# A helical minibinder against an Aeribacillus LHH domain protein

The target was an LHH domain-containing protein from Aeribacillus.

Target sequence: MIGKTGDEVDGKGTGKFSKYDVGLYKEIKGVPRLDAHHVGQKAIMKKFIRNYDPNNAPAILIPKAGHTRKGPRGIVLRSSKGIESVRQLLARDIMELRRVYPDIPNSQLRKLIELNKQLYPEMRRR

Starting binder: MKKKEKKKKFLKTLKKYEKLIKKDADKFSKKELQKTLNFLMDKYIQYDLDLNEDKEINSTFDKVHNLYEDKIKELQ

A model of the two together, with the target as the first chain:
């Protein structure tokens, strides 16, 4: 594997990503027909995480159709009202993902949670 | 509540819902099954559990999730 050969992306193995893969936004974005969706929501993560960098933040690849749909069938991004911790934000965002994409494997949702815990010490606070 | 107590309670909760789905799956609507999955995931997050350190909780959580998800798919 040569990590610098220009147009090739060698993330986790071959550099190819598929639906529901979890990783850092910058590393998994740009796959046709899929969006790299931030979990937790970046506008709110900025309020809880010191020096938050959305390019190096946890994300999951989801089909564009569910991400861009209007109304209750698509992802609904909400304000920070009622969110008092990063863990509350994460739980809300995971529930929203499951509502729109019920076929996401539990293991991928757990990877999102674990990646957030690895990156952000704030996840260990109330 | 301390981490050890949270682990014990979460495992007990997982086993309770495993028993319920194996015994009475047809009594629950799709919406009720989804609500259970969301409740379990919320507890996992709020308790700040480390599934890498507890293989029993990890395997039990996956098993329970799959049982509920399989029933939800049948109801579609």
């Amino acid at each position: 594997m040569i990590g610098k050969t220009g147009d090739e992306v060698d993330g986790k193995g071959t550099g190819k990503f598929s639906k529901y893969d979890v990783g850092l936004y910058k590393e998994i974005k740009g796959v046709p027909r899929l969006d790299a969706h931030h979990v937790g929501q970046k506008a709110i993560m900025k309020k809880f995480i010191r020096n938050y960098d959305p390019n190096n933040a946890p994300a999951i690849l989801i089909p564009k159709a569910g991400h861009t749909r209007k109304g209750p069938r698509g992802i609904v991004l909400r304000s920070s009202k009622g969110i008092e911790s990063v863990r509350q934000l994460l739980a809300r965002d995971i529930m929203e993902l499951r509502r729109v994409y019920p076929d996401i494997p539990n293991s991928q949702l757990r990877k999102l949670i674990e990646l957030n815990k690895q990156l952000y010490p704030e996840m260990r606070r109330r | 509540m301390k981490k050890k107590e949270k682990k014990k309670k979460f495992l007990k909760t997982l086993k309770k819902y495993e028993k319920l789905i194996k015994k009475d799956a047809d009594k629950f609507s799709k919406k009720e099954l989804q609500k259970t999955l969301n409740f379990l995931m919320d507890k996992y997050i709020q308790y700040d559990l480390d599934l890498n350190e507890d293989k029993e909780i990890n395997s039990t959580f996956d098993k329970v999730h799959n049982l509920y998800e399989d029933k939800i798919k049948e109801l579609q």

All structures, and all verdicts on binding, were computed rather than measured.

## The second helix and its neighbours

The first step changed the binder at N38D, D50E and F61I. In its second helix, N38 had touched target M95 and hydrogen-bonded to R98, while D50 lay near the like-charged target E114. F61, in the third helix, rested on target R110. The variant was predicted to be far less able to bind. It had no reliable placement, so the contacts offered no explanation.

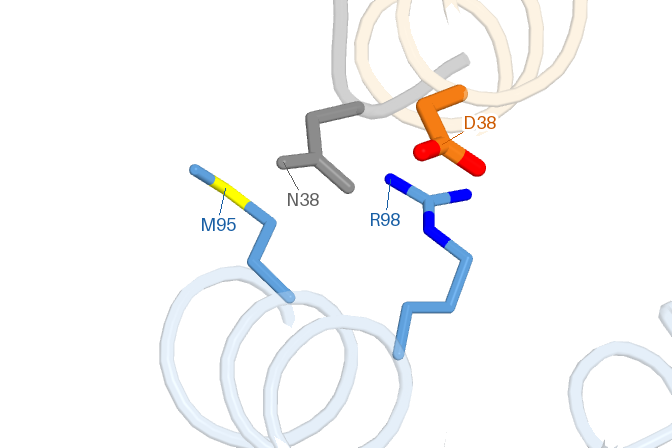
N38D beside target M95 and R98, with the old side chain gray, the new one orange and target residues blue. Throughout, dashed lines are the polar contacts of just the one model drawn; the text follows the consensus of the predictions, so the two can differ.

Next came I45A and Q46S. Binder I45 had nestled among target R87, L90, A91 and I113, and Q46 had hydrogen-bonded to the backbone of R87. Carrying both, the binder was expected to bind far worse than the incumbent, still the starting design. No dependable complex emerged; shortening two adjacent contact residues may have left too little grip.

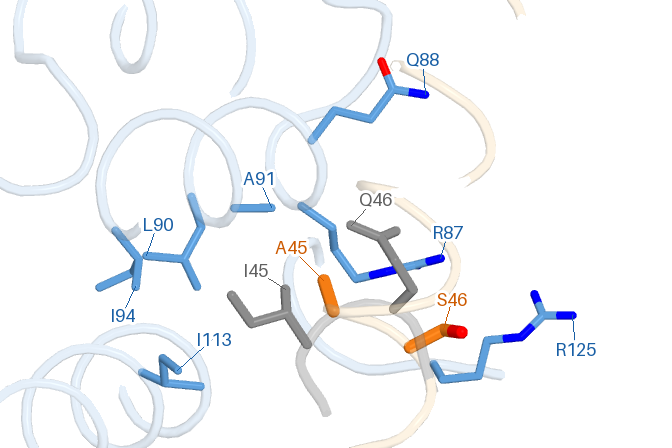
I45A and Q46S near target R87, L90, A91 and I113.

The third step paired N38D, at the contact with target M95 and R98, with M41V, where methionine had lain against target L109 and I113. With these changes, computed binding was far poorer. The binder's position was again uncertain, and neither change could be singled out.

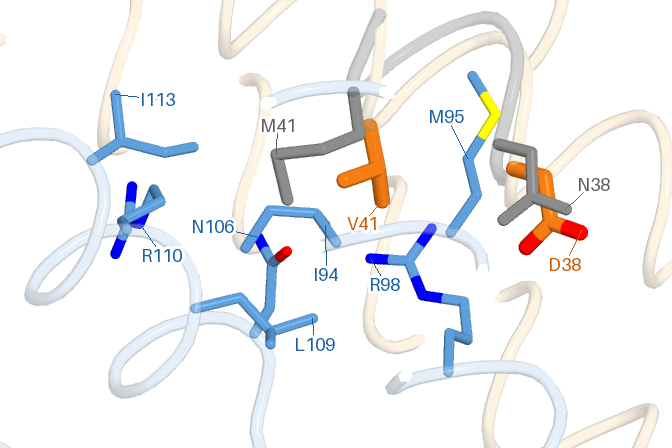
M41V and N38D laid onto the earlier pose, near target M95, R98, L109 and I113.

D50E and F61H then revisited the acid near target E114 and the ring on R110. This variant was predicted to be less able to bind. The binder sat differently, with E50 against target A91 and H61 only grazing R110. Weaker packing on the arginine may have contributed.

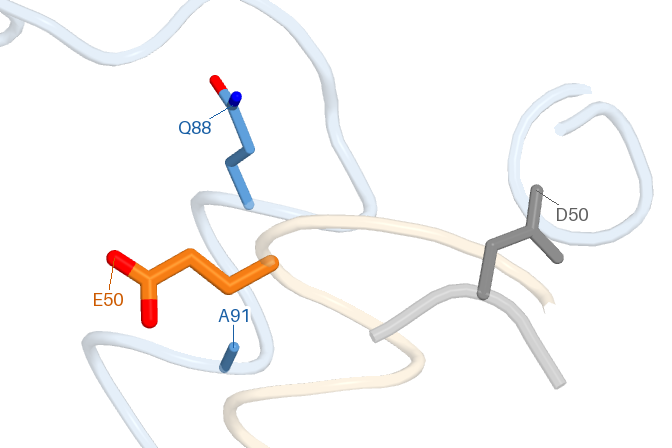
D50E near target Q88 and A91, with the old binder laid onto the new pose.

I45R and L51V altered the isoleucine beside target L90, A91 and I113 and the loop leucine on R110. Carrying them, the binder was modelled as binding far worse than the incumbent, and it found no convincing orientation. Arginine plausibly suited a greasy patch poorly, especially one bordered by target R87.

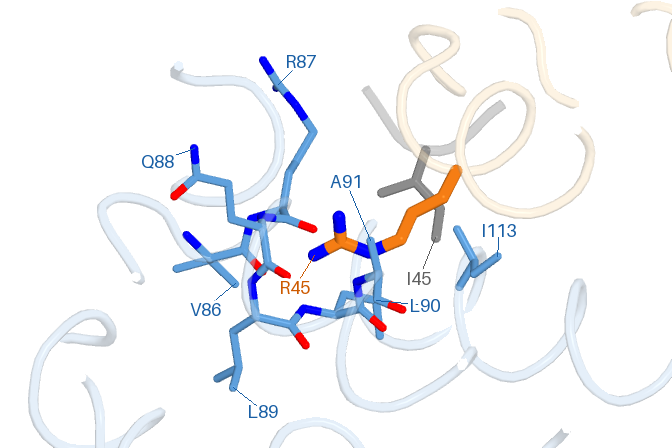
I45R laid onto the earlier pose, near target R87, L90, A91 and I113.

The sixth step made D48L and E69M. Binder D48 had formed a salt bridge with target K117, while E69, in the third helix, had only brushed P102 and D103. Predicted binding was far better, and this variant became the incumbent.

The binder shifted. L48 packed against target I113 and hydrogen-bonded to K117 through its backbone, while M69 stayed peripheral. Binder Y44 gained a hydrogen bond to R110 and I45 reached I94, although N38 lost its bond to R98 and M41 left L109 and I113. Covering a hydrophobic side chain was probably worth more than an exposed salt bridge, though D48L was never tested alone.

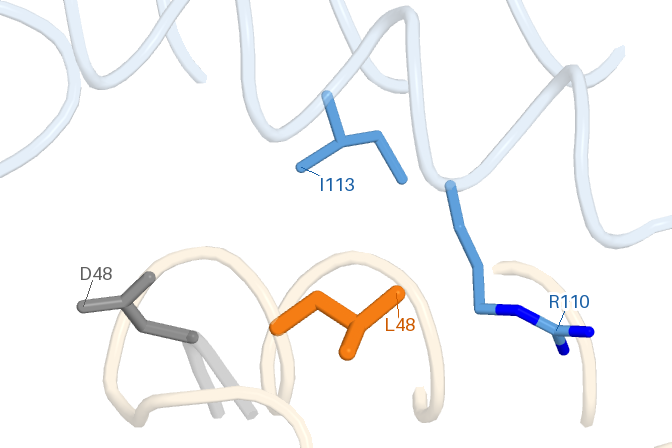
D48L near target R110 and I113, with the old binder laid onto the new pose.

## Around target I113 and R110

I45W and N58W followed. Binder I45 now touched target A91, I94 and I113, and N58, in the third helix, leaned on R110. The variant was predicted to be far less able to bind. No trustworthy arrangement was found, perhaps because tryptophan was too bulky for the space at position 45.

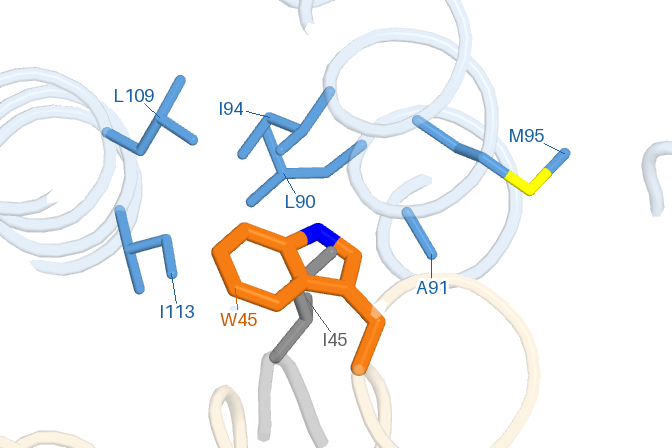
I45W among target A91, I94, M95 and I113.

L48Y and D62Y replaced the leucine on target I113 and a third-helix aspartate that hydrogen-bonded to N106 and paired with R110. Carrying both, the binder was expected to bind far worse than the incumbent. Y48 kept the leucine's contacts, and Y62 touched both of the aspartate's partners, hydrogen-bonding to R110. The salt bridge was gone, however, as was binder Y44's bond to R110, so poorer pairing with that arginine was a possible cause.

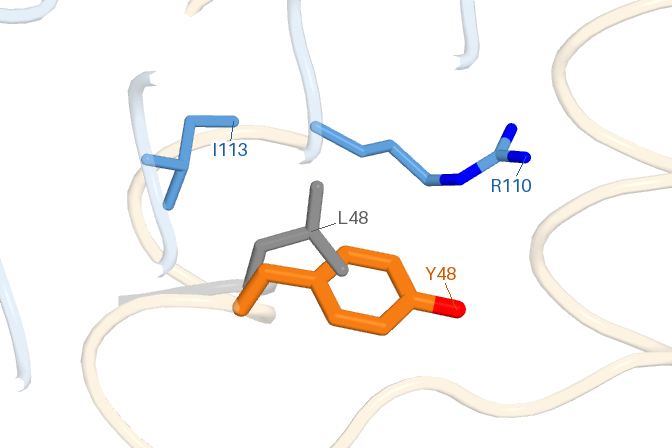
L48Y beside target R110 and I113.

The ninth step made D50Y and F61S. Binder D50 by now formed a salt bridge with target R87, while F61 only skimmed N106. Computed binding was poorer. Y50 merely rested on R87, and S61 remained marginal. Binder I45 lost target I113, and L49 lost K117 and M123, despite new packing elsewhere. Giving up the charge pair may have unsettled this end of the helix.

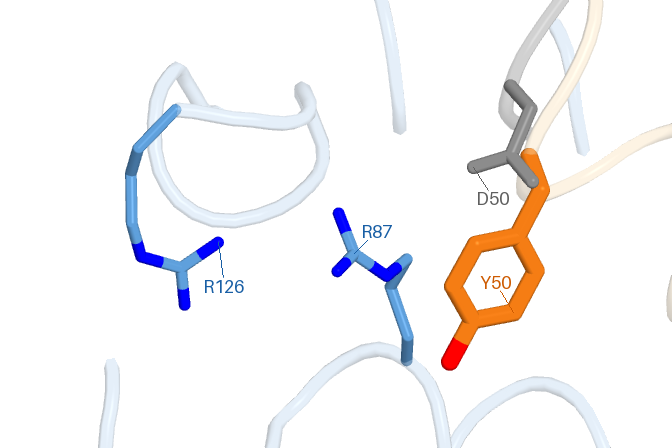
D50Y near target R87 and R126.

## The surface around target A91 and M95

D42L, I45A and L51V came together. Binder D42 had lain on target M95, I45 on A91, I94 and I113, and the backbone of L51 had hydrogen-bonded to K117. The variant was predicted to be better able to bind and became the incumbent.

L42 covered target A91 and M95, A45 kept A91 and I94, and V51 hardly reached K117. Binder M41 gained I94 and R98, and N38 gained R99. Leucine likely suited this nonpolar surface better than aspartate, and alanine may have let the helix settle closer. I45A had fared badly with Q46S in the starting design, so its effect apparently depended on its neighbours.

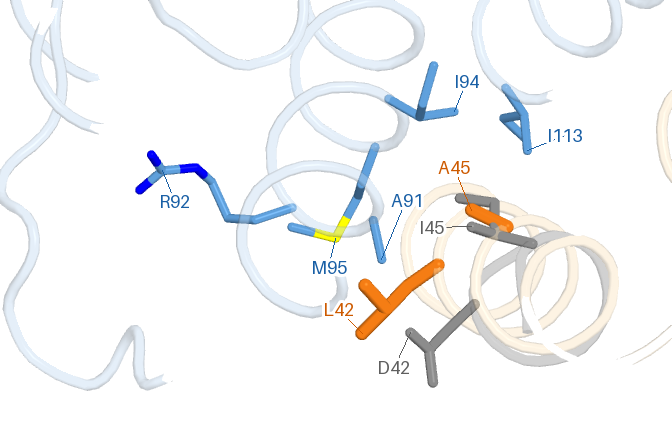
I45A and D42L facing target A91, I94, M95 and I113.

Next were N38S, Y47F and I57V. Binder N38 had touched target M95 and R99, while the other two had no lasting partners. Carrying these changes, the binder was expected to bind like the incumbent, which stayed. S38 kept M95, and F47 and V57 remained uninvolved, suggesting that the R99 contact was dispensable.

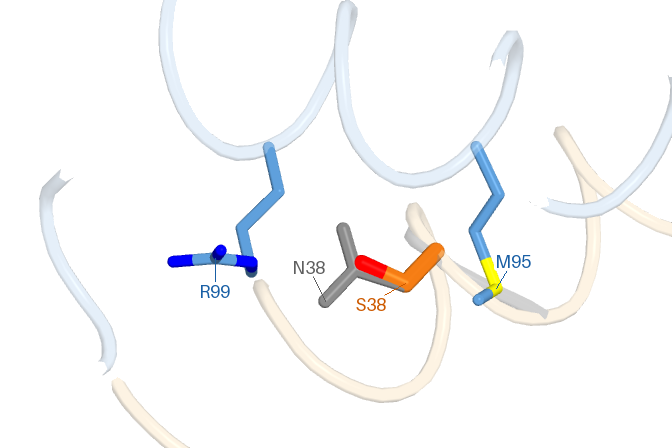
N38S near target M95 and R99.

The twelfth step made L48I, L49Y and D50Q. Binder L48 had covered target I113, L49 had lain among R87, L90, I113, K117 and M123, and D50 had paired with R87 and R125. Predicted binding was comparable, and the changes were not kept. I48 held I113 and added R110, Y49 traded M123 for V86 and R124, and Q50 hydrogen-bonded to R87. Preserved hydrophobic cover and the new hydrogen bond may have offset the lost salt bridges.

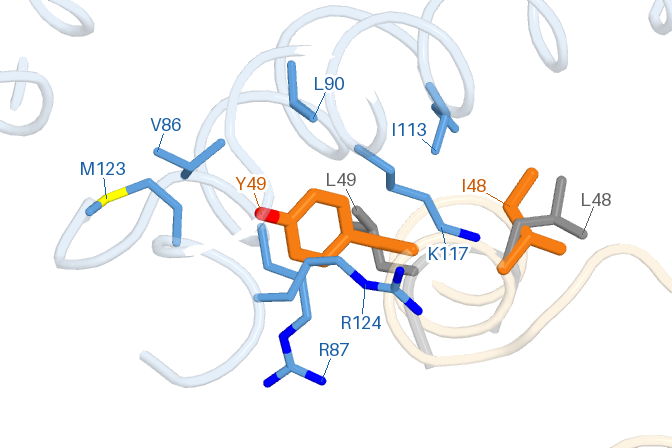
L49Y and L48I near target R87, L90, I113, K117 and M123.

M41V and Y44N shortened the methionine on target I94, M95, R98 and L109 and the tyrosine that packed against and hydrogen-bonded to R110. The variant was predicted to be just as able to bind, and the incumbent stood. V41 lost only L109, whereas N44 lost contact altogether. Binder L48 now touched R110 and H65 bonded to R98, perhaps compensating.

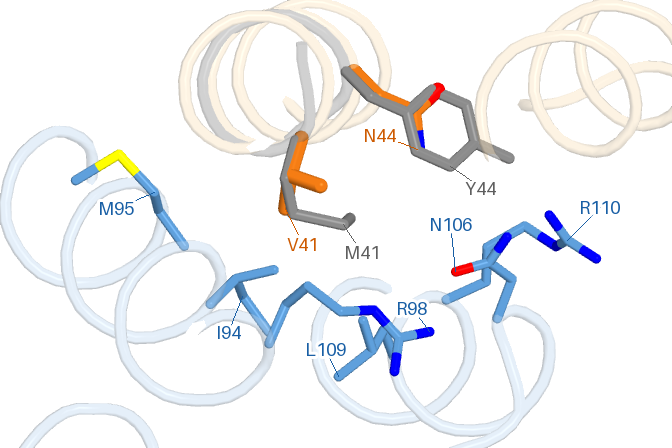
M41V and Y44N near target I94, M95, R98, L109 and R110.

K6D, A45Y and M69V changed a first-helix lysine near the like-charged target R125, the alanine on A91 and I94, and the methionine grazing P102. Carrying them, the binder was modelled as binding worse than the incumbent. D6 and V69 made no stable contacts. Y45 reached target I94, M95 and I113, but binder M41 lost I94 and L109, suggesting that the ring crowded its neighbour.

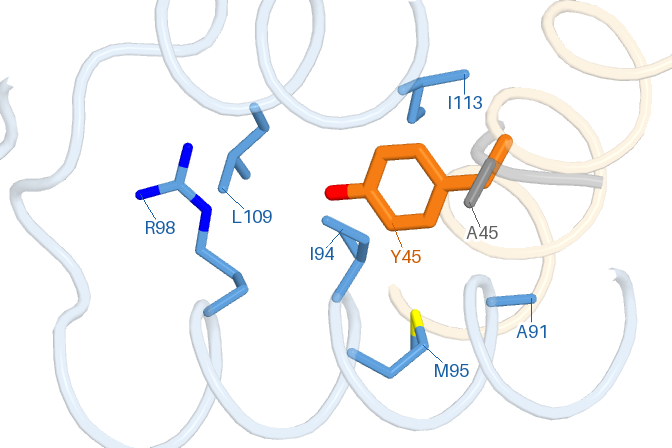
A45Y among target A91, I94, M95, L109 and I113.

## The charged rim

The fifteenth step made E53R, D62N and M69S. Binder E53, in the loop, and D62 had both formed salt bridges with target R110; D62 also bonded to N106, and M69 brushed P102. Computed binding was far poorer. R53 only skimmed target I113 and K117, while N62 and S69 had no regular partners. Removing both acids from R110 was the likely cause.

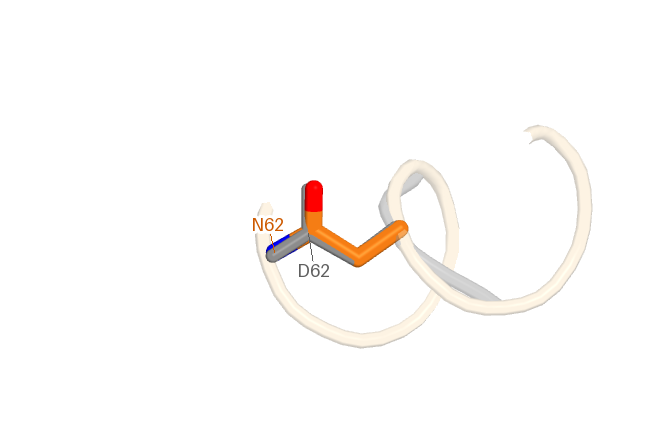
D62N, with the old binder laid onto the new pose and no target residue close enough to be drawn.

E5K and L49D altered a first-helix glutamate away from the interface and the leucine among target R87, L90, I113, K117 and M123. The variant was predicted to be far less able to bind. K5 stayed clear of the target, while D49 kept only R87, forming a salt bridge. That charge pair probably could not replace the leucine's broad hydrophobic packing.

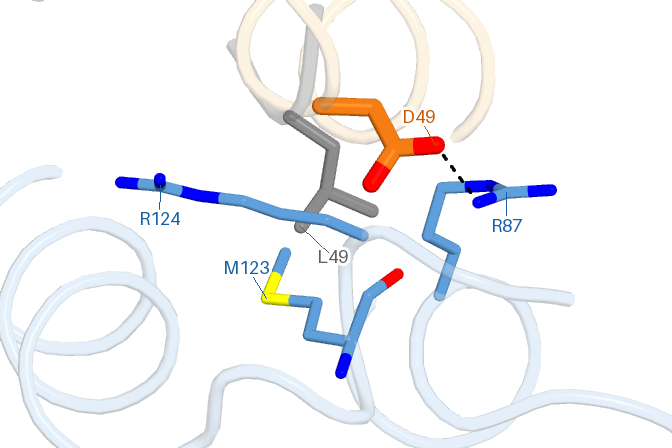
L49D near target R87, M123 and R124, with the old binder laid onto the new pose.

N38D, V51S and N52G changed the asparagine on target M95 and R99 and two loop residues, V51 grazing K117 and N52 hydrogen-bonding to it. Carrying them, the binder was expected to bind like the incumbent, which was retained. D38 kept M95 and paired with R99, S51 lost contact, and G52 scarcely reached K117, though binder L49's backbone now bonded to it. These edge contacts seemed interchangeable, and N38D, seen earlier in poorly faring variants, was tolerated here.

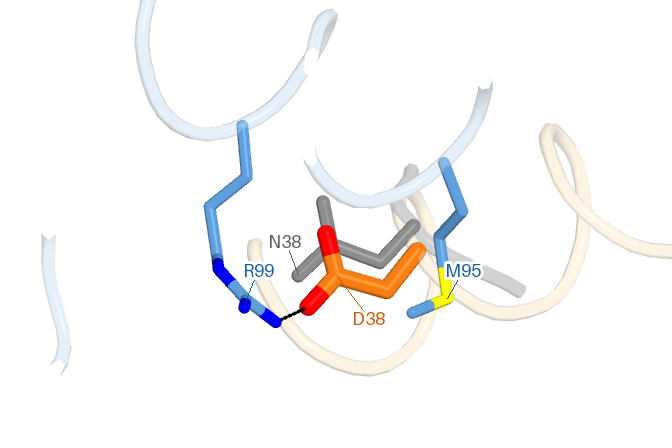
N38D beside target M95 and R99.

## The whole interface

The best design came from the tenth step and carried D42L, I45A, D48L, L51V and E69M. It was predicted to bind far better than the start, with a confidently modelled interface.

Final binder: MKKKEKKKKFLKTLKKYEKLIKKDADKFSKKELQKTLNFLMLKYAQYLLDVNEDKEINSTFDKVHNLYMDKIKELQ

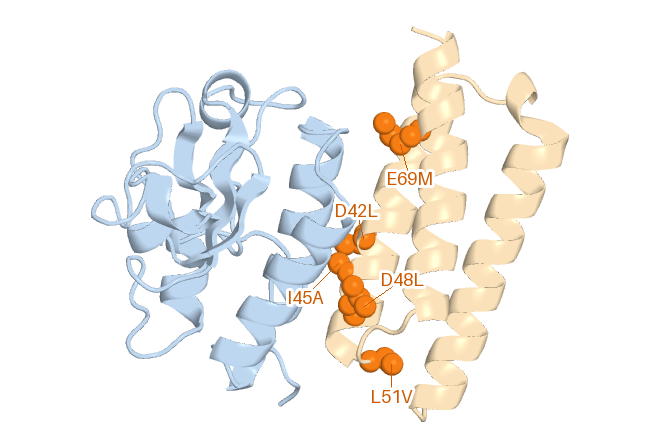
The final complex, with the target pale blue, the binder pale orange and side chains that differ from the start as orange spheres.

The predictions favored a nonpolar face on the binder's second helix, covering target L90, A91, I94, M95 and I113. That meant methionine or valine at binder position 41, leucine at 42, leucine or isoleucine at 48, and a large side chain such as leucine or tyrosine at 49. Position 45 favored a compact nonpolar residue, with alanine succeeding in the company of L42 and L48.

At the rim, they favored acids at binder positions 53 and 62 for target R110, and aspartate or glutamine at 50 for R87. Positions 38, 44, 47, 51, 52 and 57 tolerated substitution in the best design. Because changes always came in groups, each preference remained an inference. The predictions argued against arginine or an aromatic ring at 45, aspartate at 49, tyrosines together at 48 and 62, and stripping target R110 of its acidic partners.